Q: The target is the thiamine biosynthesis protein ThiS, from Bacillaceae: MMIQLNGRKITVDNGITTVQKLLEAYQLDNRIVIVEKNKEIIDKSNYTDEQLQENDVVELVHFVGGG

The starting nanobody, numbered sequentially along its chain, is: EVQLLESGGGLVQAGDSLRLSCAASGRTSSIFEIGWFRQAPGKEREFVAAILWKVVITYYADSVKGRFTISRDNAKNTVYLQMNSLKPEDTAIYYCAASESPPLSPEVRPSDFAYWGQGTQVTVSS

Modelled complex:
């Protein structure tokens, strides 16, 4: 599956099907992040249910140094 | 620390293939991503391809997409760059590099990578 993540066109493994899995792959699942998918902010309570689809545009914003 | 060692460079003709290897050693558990960069004479170092260390996520520069394939052998702590259909413009010193944290900017920059190999020369003659 191909998506755009922070302006990069990446190919992700077929097991990375949700926003939660994407964050885990980037080691951001325990960080404070803002997630936009196709210009809609995805609430943290929905990460495990929010599906990724071919050509989705995902933007991740996180704070460095915060726990 | 992470040490990186490239190999597999050489002189080939246009249309040929080469496979580069990047062997990682040291604190390899700290690696987030391995990338390949290249630098032609008189030009800045440019991104070629990258693969995440722990999961299969890959990314390619447009100029090499469809011709180059990045892969990983975790048992050997080694990343490969298979370069097919080589062109004279692919002539460069190829460097592998490792990052320790996710780069979340749109641009893949050399400054995002903390560890670098010494480079391997690839020369493609017409």
């Amino acid at each position: 599956m191909m998506i755009q993540l922070n302006g990069r066109k990446i190919t992700v493994d077929n097991g990375i099907t949700t926003v939660q899995k994407l964050l885990e792959a980037y080691q951001l699942d325990n960080r404070i992040v803002i997630v936009e998918k196709n210009k809609e902010i995805i609430d943290k309570s929905n990460y495990t249910d929010e599906q990724l689809q071919e050509n989705d545009v995902v933007e991740l914003v996180h704070f460095v140094g915060g726990g | 620390e992470v040490q990186l060692l490239e190999s597999g460079g050489g002189l080939v003709q246009a249309g040929d293939s080469l496979r580069l290897s990047c062997a990682a050693s040291g604190r390899t558990s700290s690696i987030f991503e391995i990338g390949w960069f290249r630098q032609a004479p008189g030009k800045e170092r440019e991104f070629v391809a990258a693969i995440l260390w722990k999961v299969v996520i890959t990314y390619y520069a447009d100029s090499v997409k469809g011709r180059f394939t990045i892969s990983r052998d975790n048992a050997k702590n080694t990343v490969y760059l298979q370069m097919n259909s080589l062109k004279p413009e692919d002539t460069a010193i190829y460097y592998c590099a490792a990052s320790e944290s996710p780069p979340l900017s749109p641009e893949v920059r050399p400054s995002d990578f903390a560890y670098w190999g010494q480079g391997t020369q690839v020369t493609v003659s017409s």

A: Every structure and outcome here is a computed prediction about the interface, with nothing measured.

Q: Take V56A+S99D. The nanobody's V56, in CDR2, shares a backbone hydrogen bond with target D13, while S99, in CDR3, has no lasting contact. Is complex formation predicted to be favoured or disfavoured?

A: Disfavoured, so the starting design remains the incumbent. A56 keeps the bond and rests against D13, and D99 stays clear of the target. The contacts don't explain the decline.

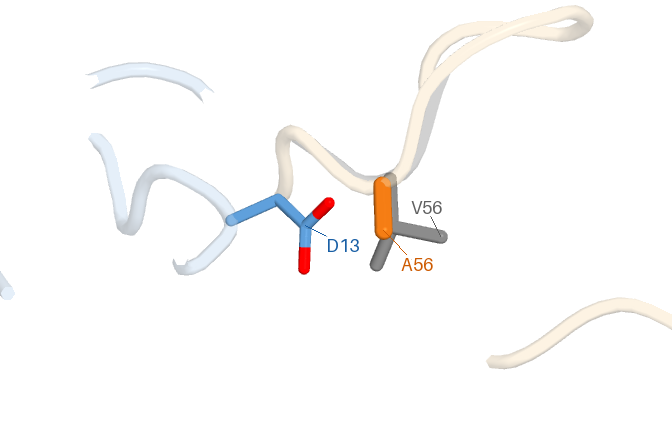
V56A beside target D13, with the old side chain gray, the new one orange and target residues blue. These views use one predicted model apiece and draw its polar contacts as dashes; only those that persist from model to model count as bonds in the text.

Q: In CDR3, P102 grazes target Y26, while L104 lies against target L28 and H62 and bonds through its backbone to N6. Tell me plainly whether P102F+L104S helps or harms predicted binding.

A: It harms it badly. The mutant has no reliable placement on the target. Losing leucine's greasy side chain is a plausible cause, though the pair leaves the blame unassigned.

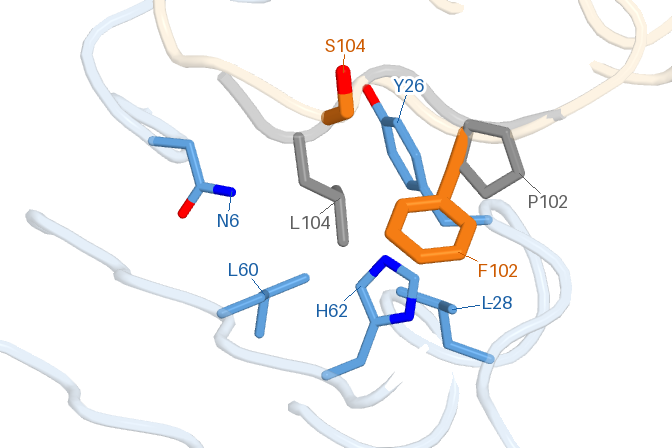
P102F+L104S laid onto the earlier design's pose, with target N6, Y26, L28, L60 and H62.

Q: CDR3's V108 leans on target R8, and D112 makes no consistent contact. After V108W+D112S, does the modelled nanobody bind more or less avidly?

A: Far less avidly, it seems, and its position becomes uncertain. Tryptophan may be too bulky beside R8, or the aspartate may have helped to shape the loop.

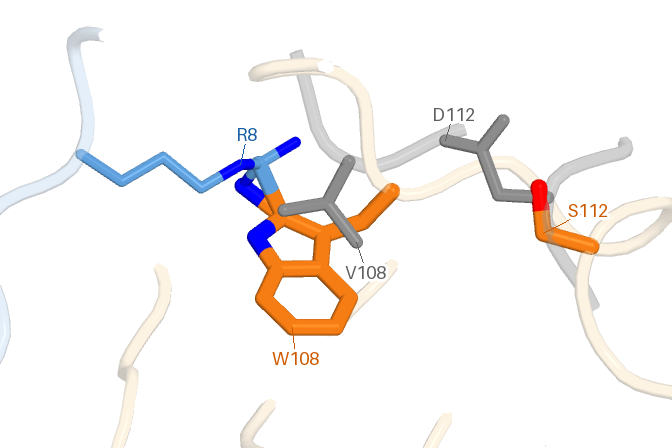
V108W+D112S with target R8.

Q: T58, in CDR2, makes a backbone-to-backbone hydrogen bond with target T11. Does the prediction favour or disfavour the complex after T58D?

A: It strongly disfavours it, leaving no trustworthy arrangement. T11 lies in a strand, and threonine's branched side chain suits the extended backbone needed to pair with one. Aspartate suits it poorly, so a side chain may matter even when the backbone makes the bond.

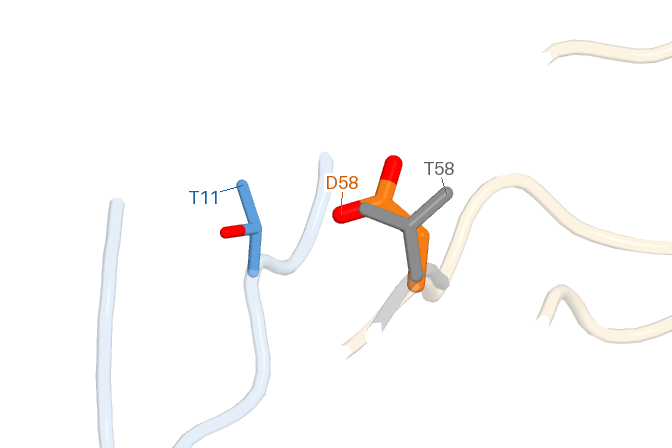
T58D with target T11.

Q: CDR2's L52 sits against target Y26, and CDR3's P106 brushes target N6, G7 and R8. Is L52H+P106L expected to help or harm binding?

A: To harm it severely, with no dependable binding mode left. Histidine puts a polar ring where leucine met the tyrosine, and P106L trades a compact, rigid residue for a larger one. Either could be responsible.

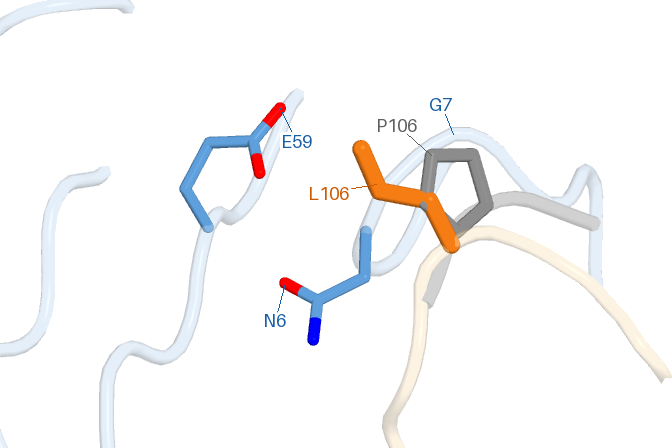
P106L with target N6, G7 and E59.

Q: CDR2's I57 nestles among target I10, V12, I16 and Y26, and the backbone of CDR3's S105 bonds to target R8. Is predicted binding more or less avid after I57M+S105Y?

A: Less avid, it seems. M57 keeps those neighbours and also reaches target L22, while Y105 retains the backbone bond. Flexible methionine might fit less snugly, but no lost contact accounts for the result. Touching more of the target doesn't guarantee a better design.

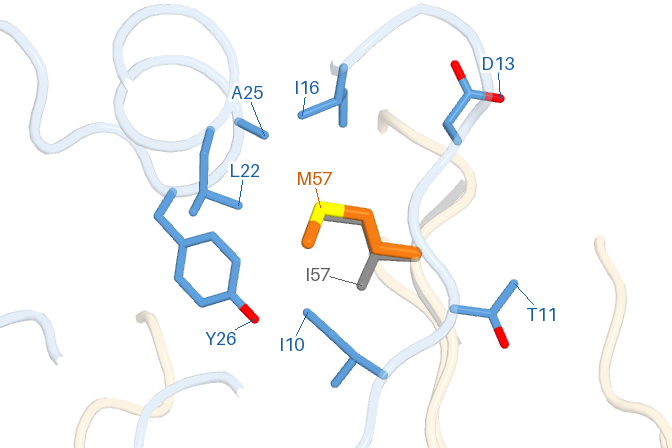
I57M among target I10, I16, L22, A25 and Y26.

Q: Next is L52W+Y59G in CDR2, where L52 meets target Y26 and Y59 covers target R8 and I10. Is the modelled complex favoured or disfavoured?

A: Heavily disfavoured, and the nanobody can't be placed with confidence. Tryptophan may crowd Y26, while glycine removes a whole aromatic surface and loosens the backbone. The two effects can't be separated.

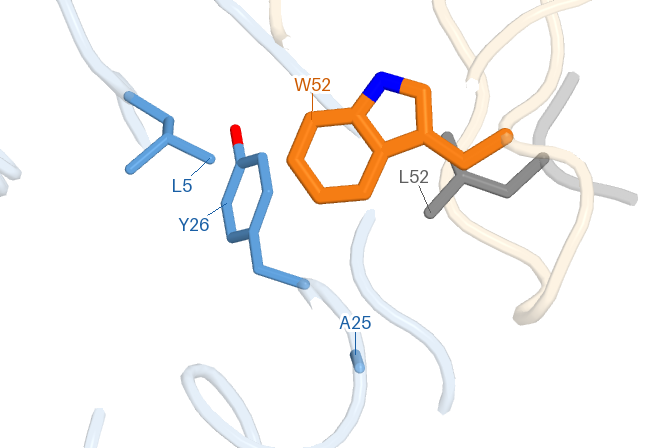
L52W with target L5, A25 and Y26.

Q: L104A alone changes the leucine that touches target L28 and H62 and bonds to N6. Plainly, does it help or harm computed binding?

A: It harms it greatly, and no convincing docked structure emerges. Alanine could still offer the same backbone bond, so the leucine side chain itself appears to anchor CDR3.

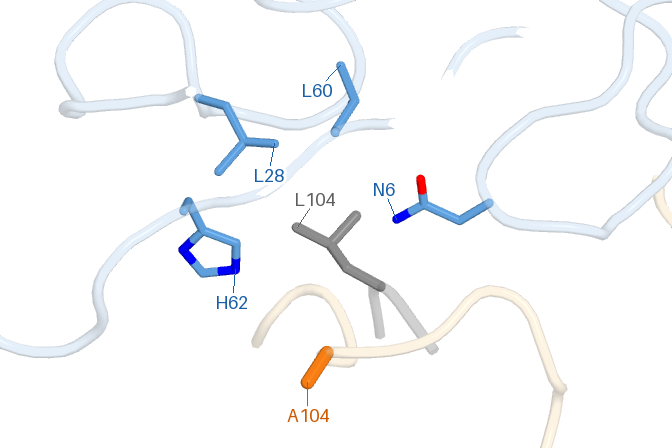
L104A laid onto the earlier design's pose, with target N6, L28, L60 and H62.

Q: And after L104G, at that same spot by target N6, L28 and H62, is binding expected to be more or less avid?

A: Much less avid, again without a settled position. Glycine adds flexibility but offers nothing to replace leucine's hydrophobic bulk, which agrees with the serine and alanine mutants.

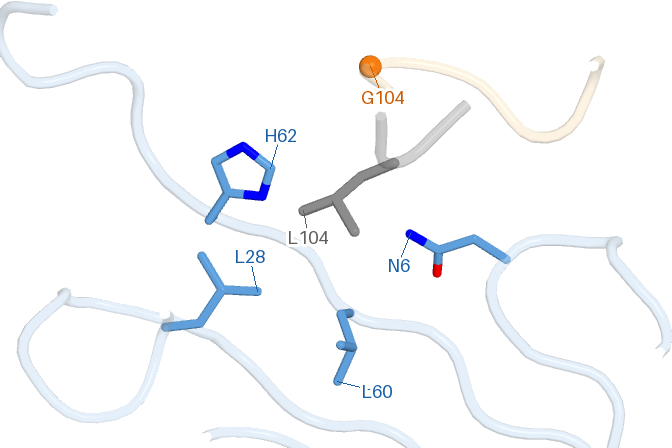
L104G with target N6, L28, L60 and H62.

Q: S105 bonds through its backbone to target R8, and P106 lightly touches target N6, G7 and R8. Is complex formation predicted to be favoured or disfavoured by S105K+P106S?

A: Favoured, and this mutant becomes the incumbent. K105 keeps the bond, and S106 settles against G7 and makes a backbone bond with N6. The nanobody's E33 gains a salt bridge to R8, while L104 leaves H62. A small shift of the loop may explain the gain, but neither edit can claim it alone.

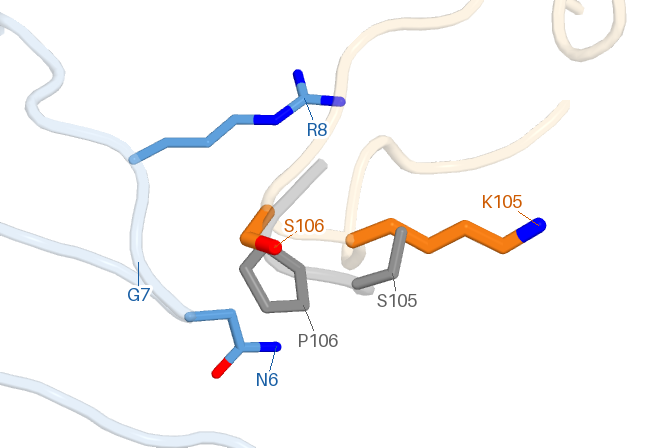
S105K+P106S with target N6, G7 and R8.

Q: In this incumbent's CDR3, E107 has a backbone bond to target R8 and V108 rests against that arginine. Tell me whether E107N+V108L helps or harms modelled binding.

A: It harms it, so the incumbent stays. L108 still touches R8, but N107 loses the bond, and the nanobody's P103 comes away from target Y26. That suggests the disturbance spreads along the loop.

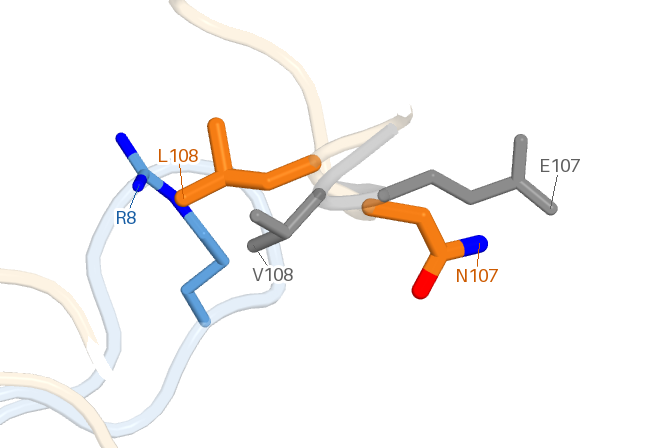
E107N+V108L with target R8.

Q: CDR2's V55 touches A25 in a target helix, and S106 lies against target G7. After V55L+S106N, is predicted binding more or less avid?

A: Far less avid, it seems, with the docking left in doubt. Both edits enlarge a residue facing a very small one, so crowding at either site is plausible.

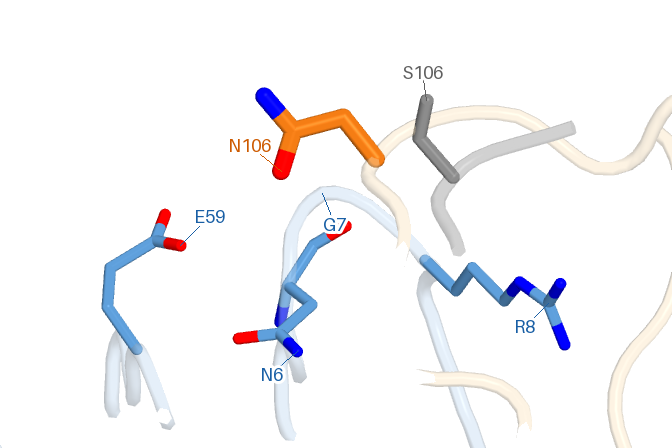
S106N with target N6, G7, R8 and E59.

Q: CDR1's F32 lies against target Y26 and Q27, while V56 touches target D13 and shares a backbone bond with it. Does F32Y+V56D favour or disfavour the computed complex?

A: It disfavours it sharply. Y32 keeps its contacts and adds a hydrogen bond to the backbone of Y26. D56 keeps its own too, but brings a negative charge close to D13. Repulsion is the likelier culprit, although neither edit appears alone.

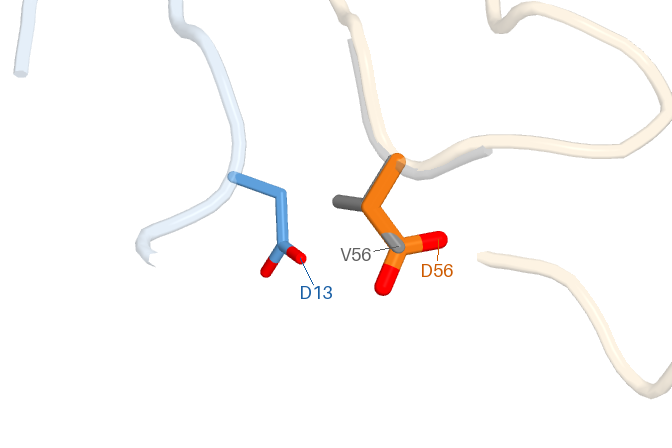
V56D with target D13.

Q: P102R replaces the CDR3 proline that only skims target Y26. Does it help or harm predicted binding?

A: It helps, and joins S105K+P106S in the incumbent. R102 hydrogen-bonds to the backbone of target Y26 and Q27 and lies along L28. Arginine's reach and hydrogen-bond donors probably suit the backbone carbonyls at this helix end, enough to outweigh the like charge of nearby target R31.

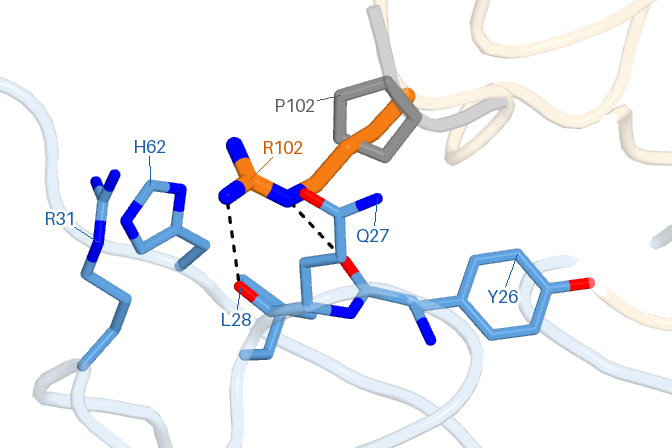
P102R with target Y26, Q27, L28, R31 and H62.

Q: P103 rests on target Y26, while S106 touches target G7 and bonds to the backbone of N6. After P103L+S106P, is modelled binding more or less avid?

A: More avid, it seems, making this the incumbent. L103 gives up Y26 but gains a backbone bond to target R8, and L104 now reaches target L5. The restored P106 still touches G7, though the serine's bond to N6 and the salt bridge from the nanobody's E33 are gone. Moving the proline may set the loop in a better shape. Evidently neither that serine nor that bridge is essential.

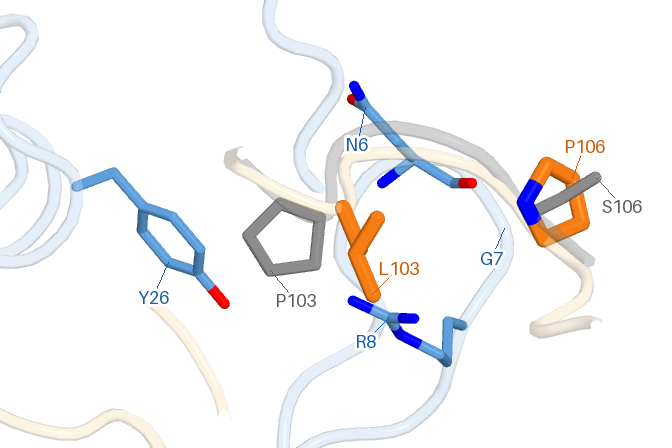
P103L+S106P with target N6, G7, R8 and Y26.

Q: L104 now sits against target L5 and Y26, still bonding to N6. Is complex formation predicted to be favoured or disfavoured by L104Y?

A: Strongly disfavoured. Y104 keeps N6 and Y26, touches target L28 and hydrogen-bonds to H62, and the nanobody's R102 gains contact with target Q27. Yet the contact with L5 disappears. Since smaller residues also fare badly, the site seems to want leucine's particular size and shape.

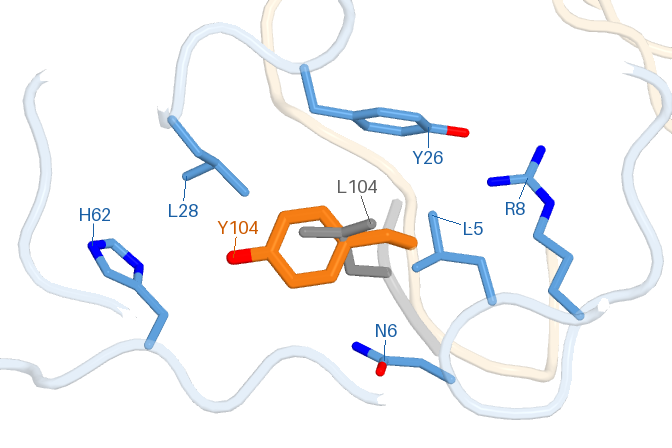
L104Y with target L5, N6, R8, Y26, L28 and H62.

Q: L52A shortens the CDR2 leucine that meets target Y26. Plainly, is it expected to help or harm binding?

A: To harm it greatly. A52 no longer reaches the target, and the nanobody's F32 loses Y26 too. The return of the E33 salt bridge to target R8 and a closer fit of L104 against target N6 don't compensate. Leucine probably holds together the hydrophobic cluster around Y26, consistent with the histidine and tryptophan mutants.

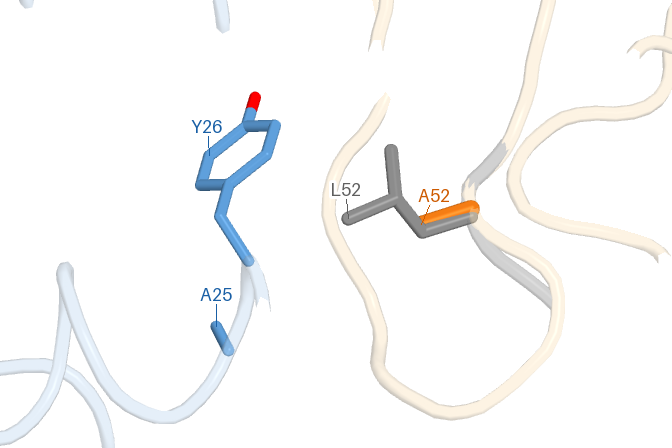
L52A with target A25 and Y26.

Q: I57 fits among target I10, V12, I16 and Y26, and P106 rests on target G7. After I57F+P106L, is predicted binding more or less avid?

A: Much less avid, it seems, with no credible placement. A rigid ring may overfill the space around position 57. However, P106L also appears in an earlier mutant that fares as badly, so either edit could be at fault.

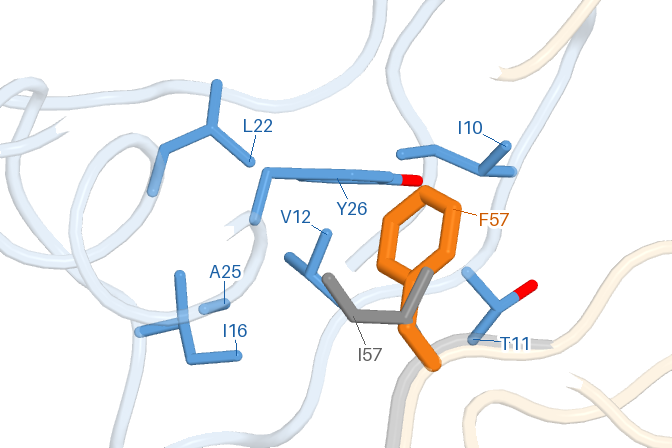
I57F+P106L laid onto the earlier design's pose, with target I10, V12, I16, L22 and Y26.

Q: Which design comes out best overall?

A: The incumbent carrying P102R+P103L+S105K, with position 106 back to proline. It is predicted to bind far better than the start, through a confidently modelled interface.

Its sequence is: EVQLLESGGGLVQAGDSLRLSCAASGRTSSIFEIGWFRQAPGKEREFVAAILWKVVITYYADSVKGRFTISRDNAKNTVYLQMNSLKPEDTAIYYCAASESRLLKPEVRPSDFAYWGQGTQVTVSS

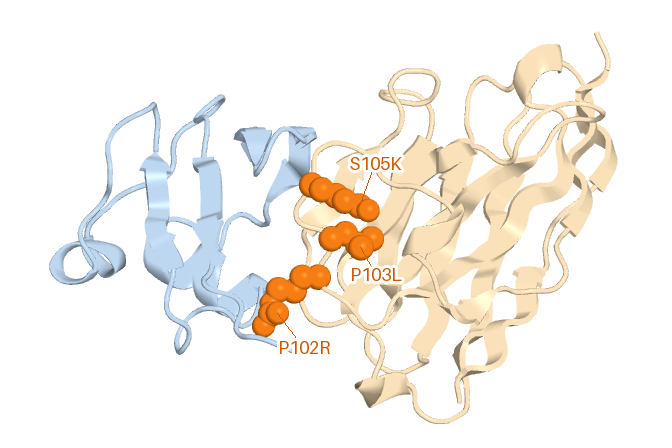
The whole final complex, with the target pale blue, the nanobody pale orange and side chains that differ from the start as orange spheres.

Q: What does this target want from a binder?

A: The predictions favour hydrophobic side chains of closely matched size around target Y26. The nanobody's F32, L52, I57 and L104 all meet that ring, with I57 also touching target I10, V12 and I16, and L104 reaching target L5. Single edits make the clearest case for leucine at 52 and 104.

They also favour backbone pairing, from the nanobody's V56 and T58 to target D13 and T11, with threonine preferred over aspartate at 58. Y59 covers target I10 and R8 and hydrogen-bonds to the latter, while V55 touches target A25 and framework K65 touches target M2.

In CDR3, the favoured design has arginine at 102 to bond with the backbone of target Y26 and Q27. The backbones of L103 and L104 bond to target R8 and N6, and a compact proline at 106 faces target G7. The benefits of L103 and K105 are seen only in paired edits.

The predictions argue against shrinking 52 or 104, or putting tyrosine at 104. On the weaker evidence of paired edits, they also discourage a negative charge beside target D13, stripping away Y59, and extra bulk at 52, 55, 57, 106 or 108. Added hydrogen bonds don't appear to make up for a poorer hydrophobic fit.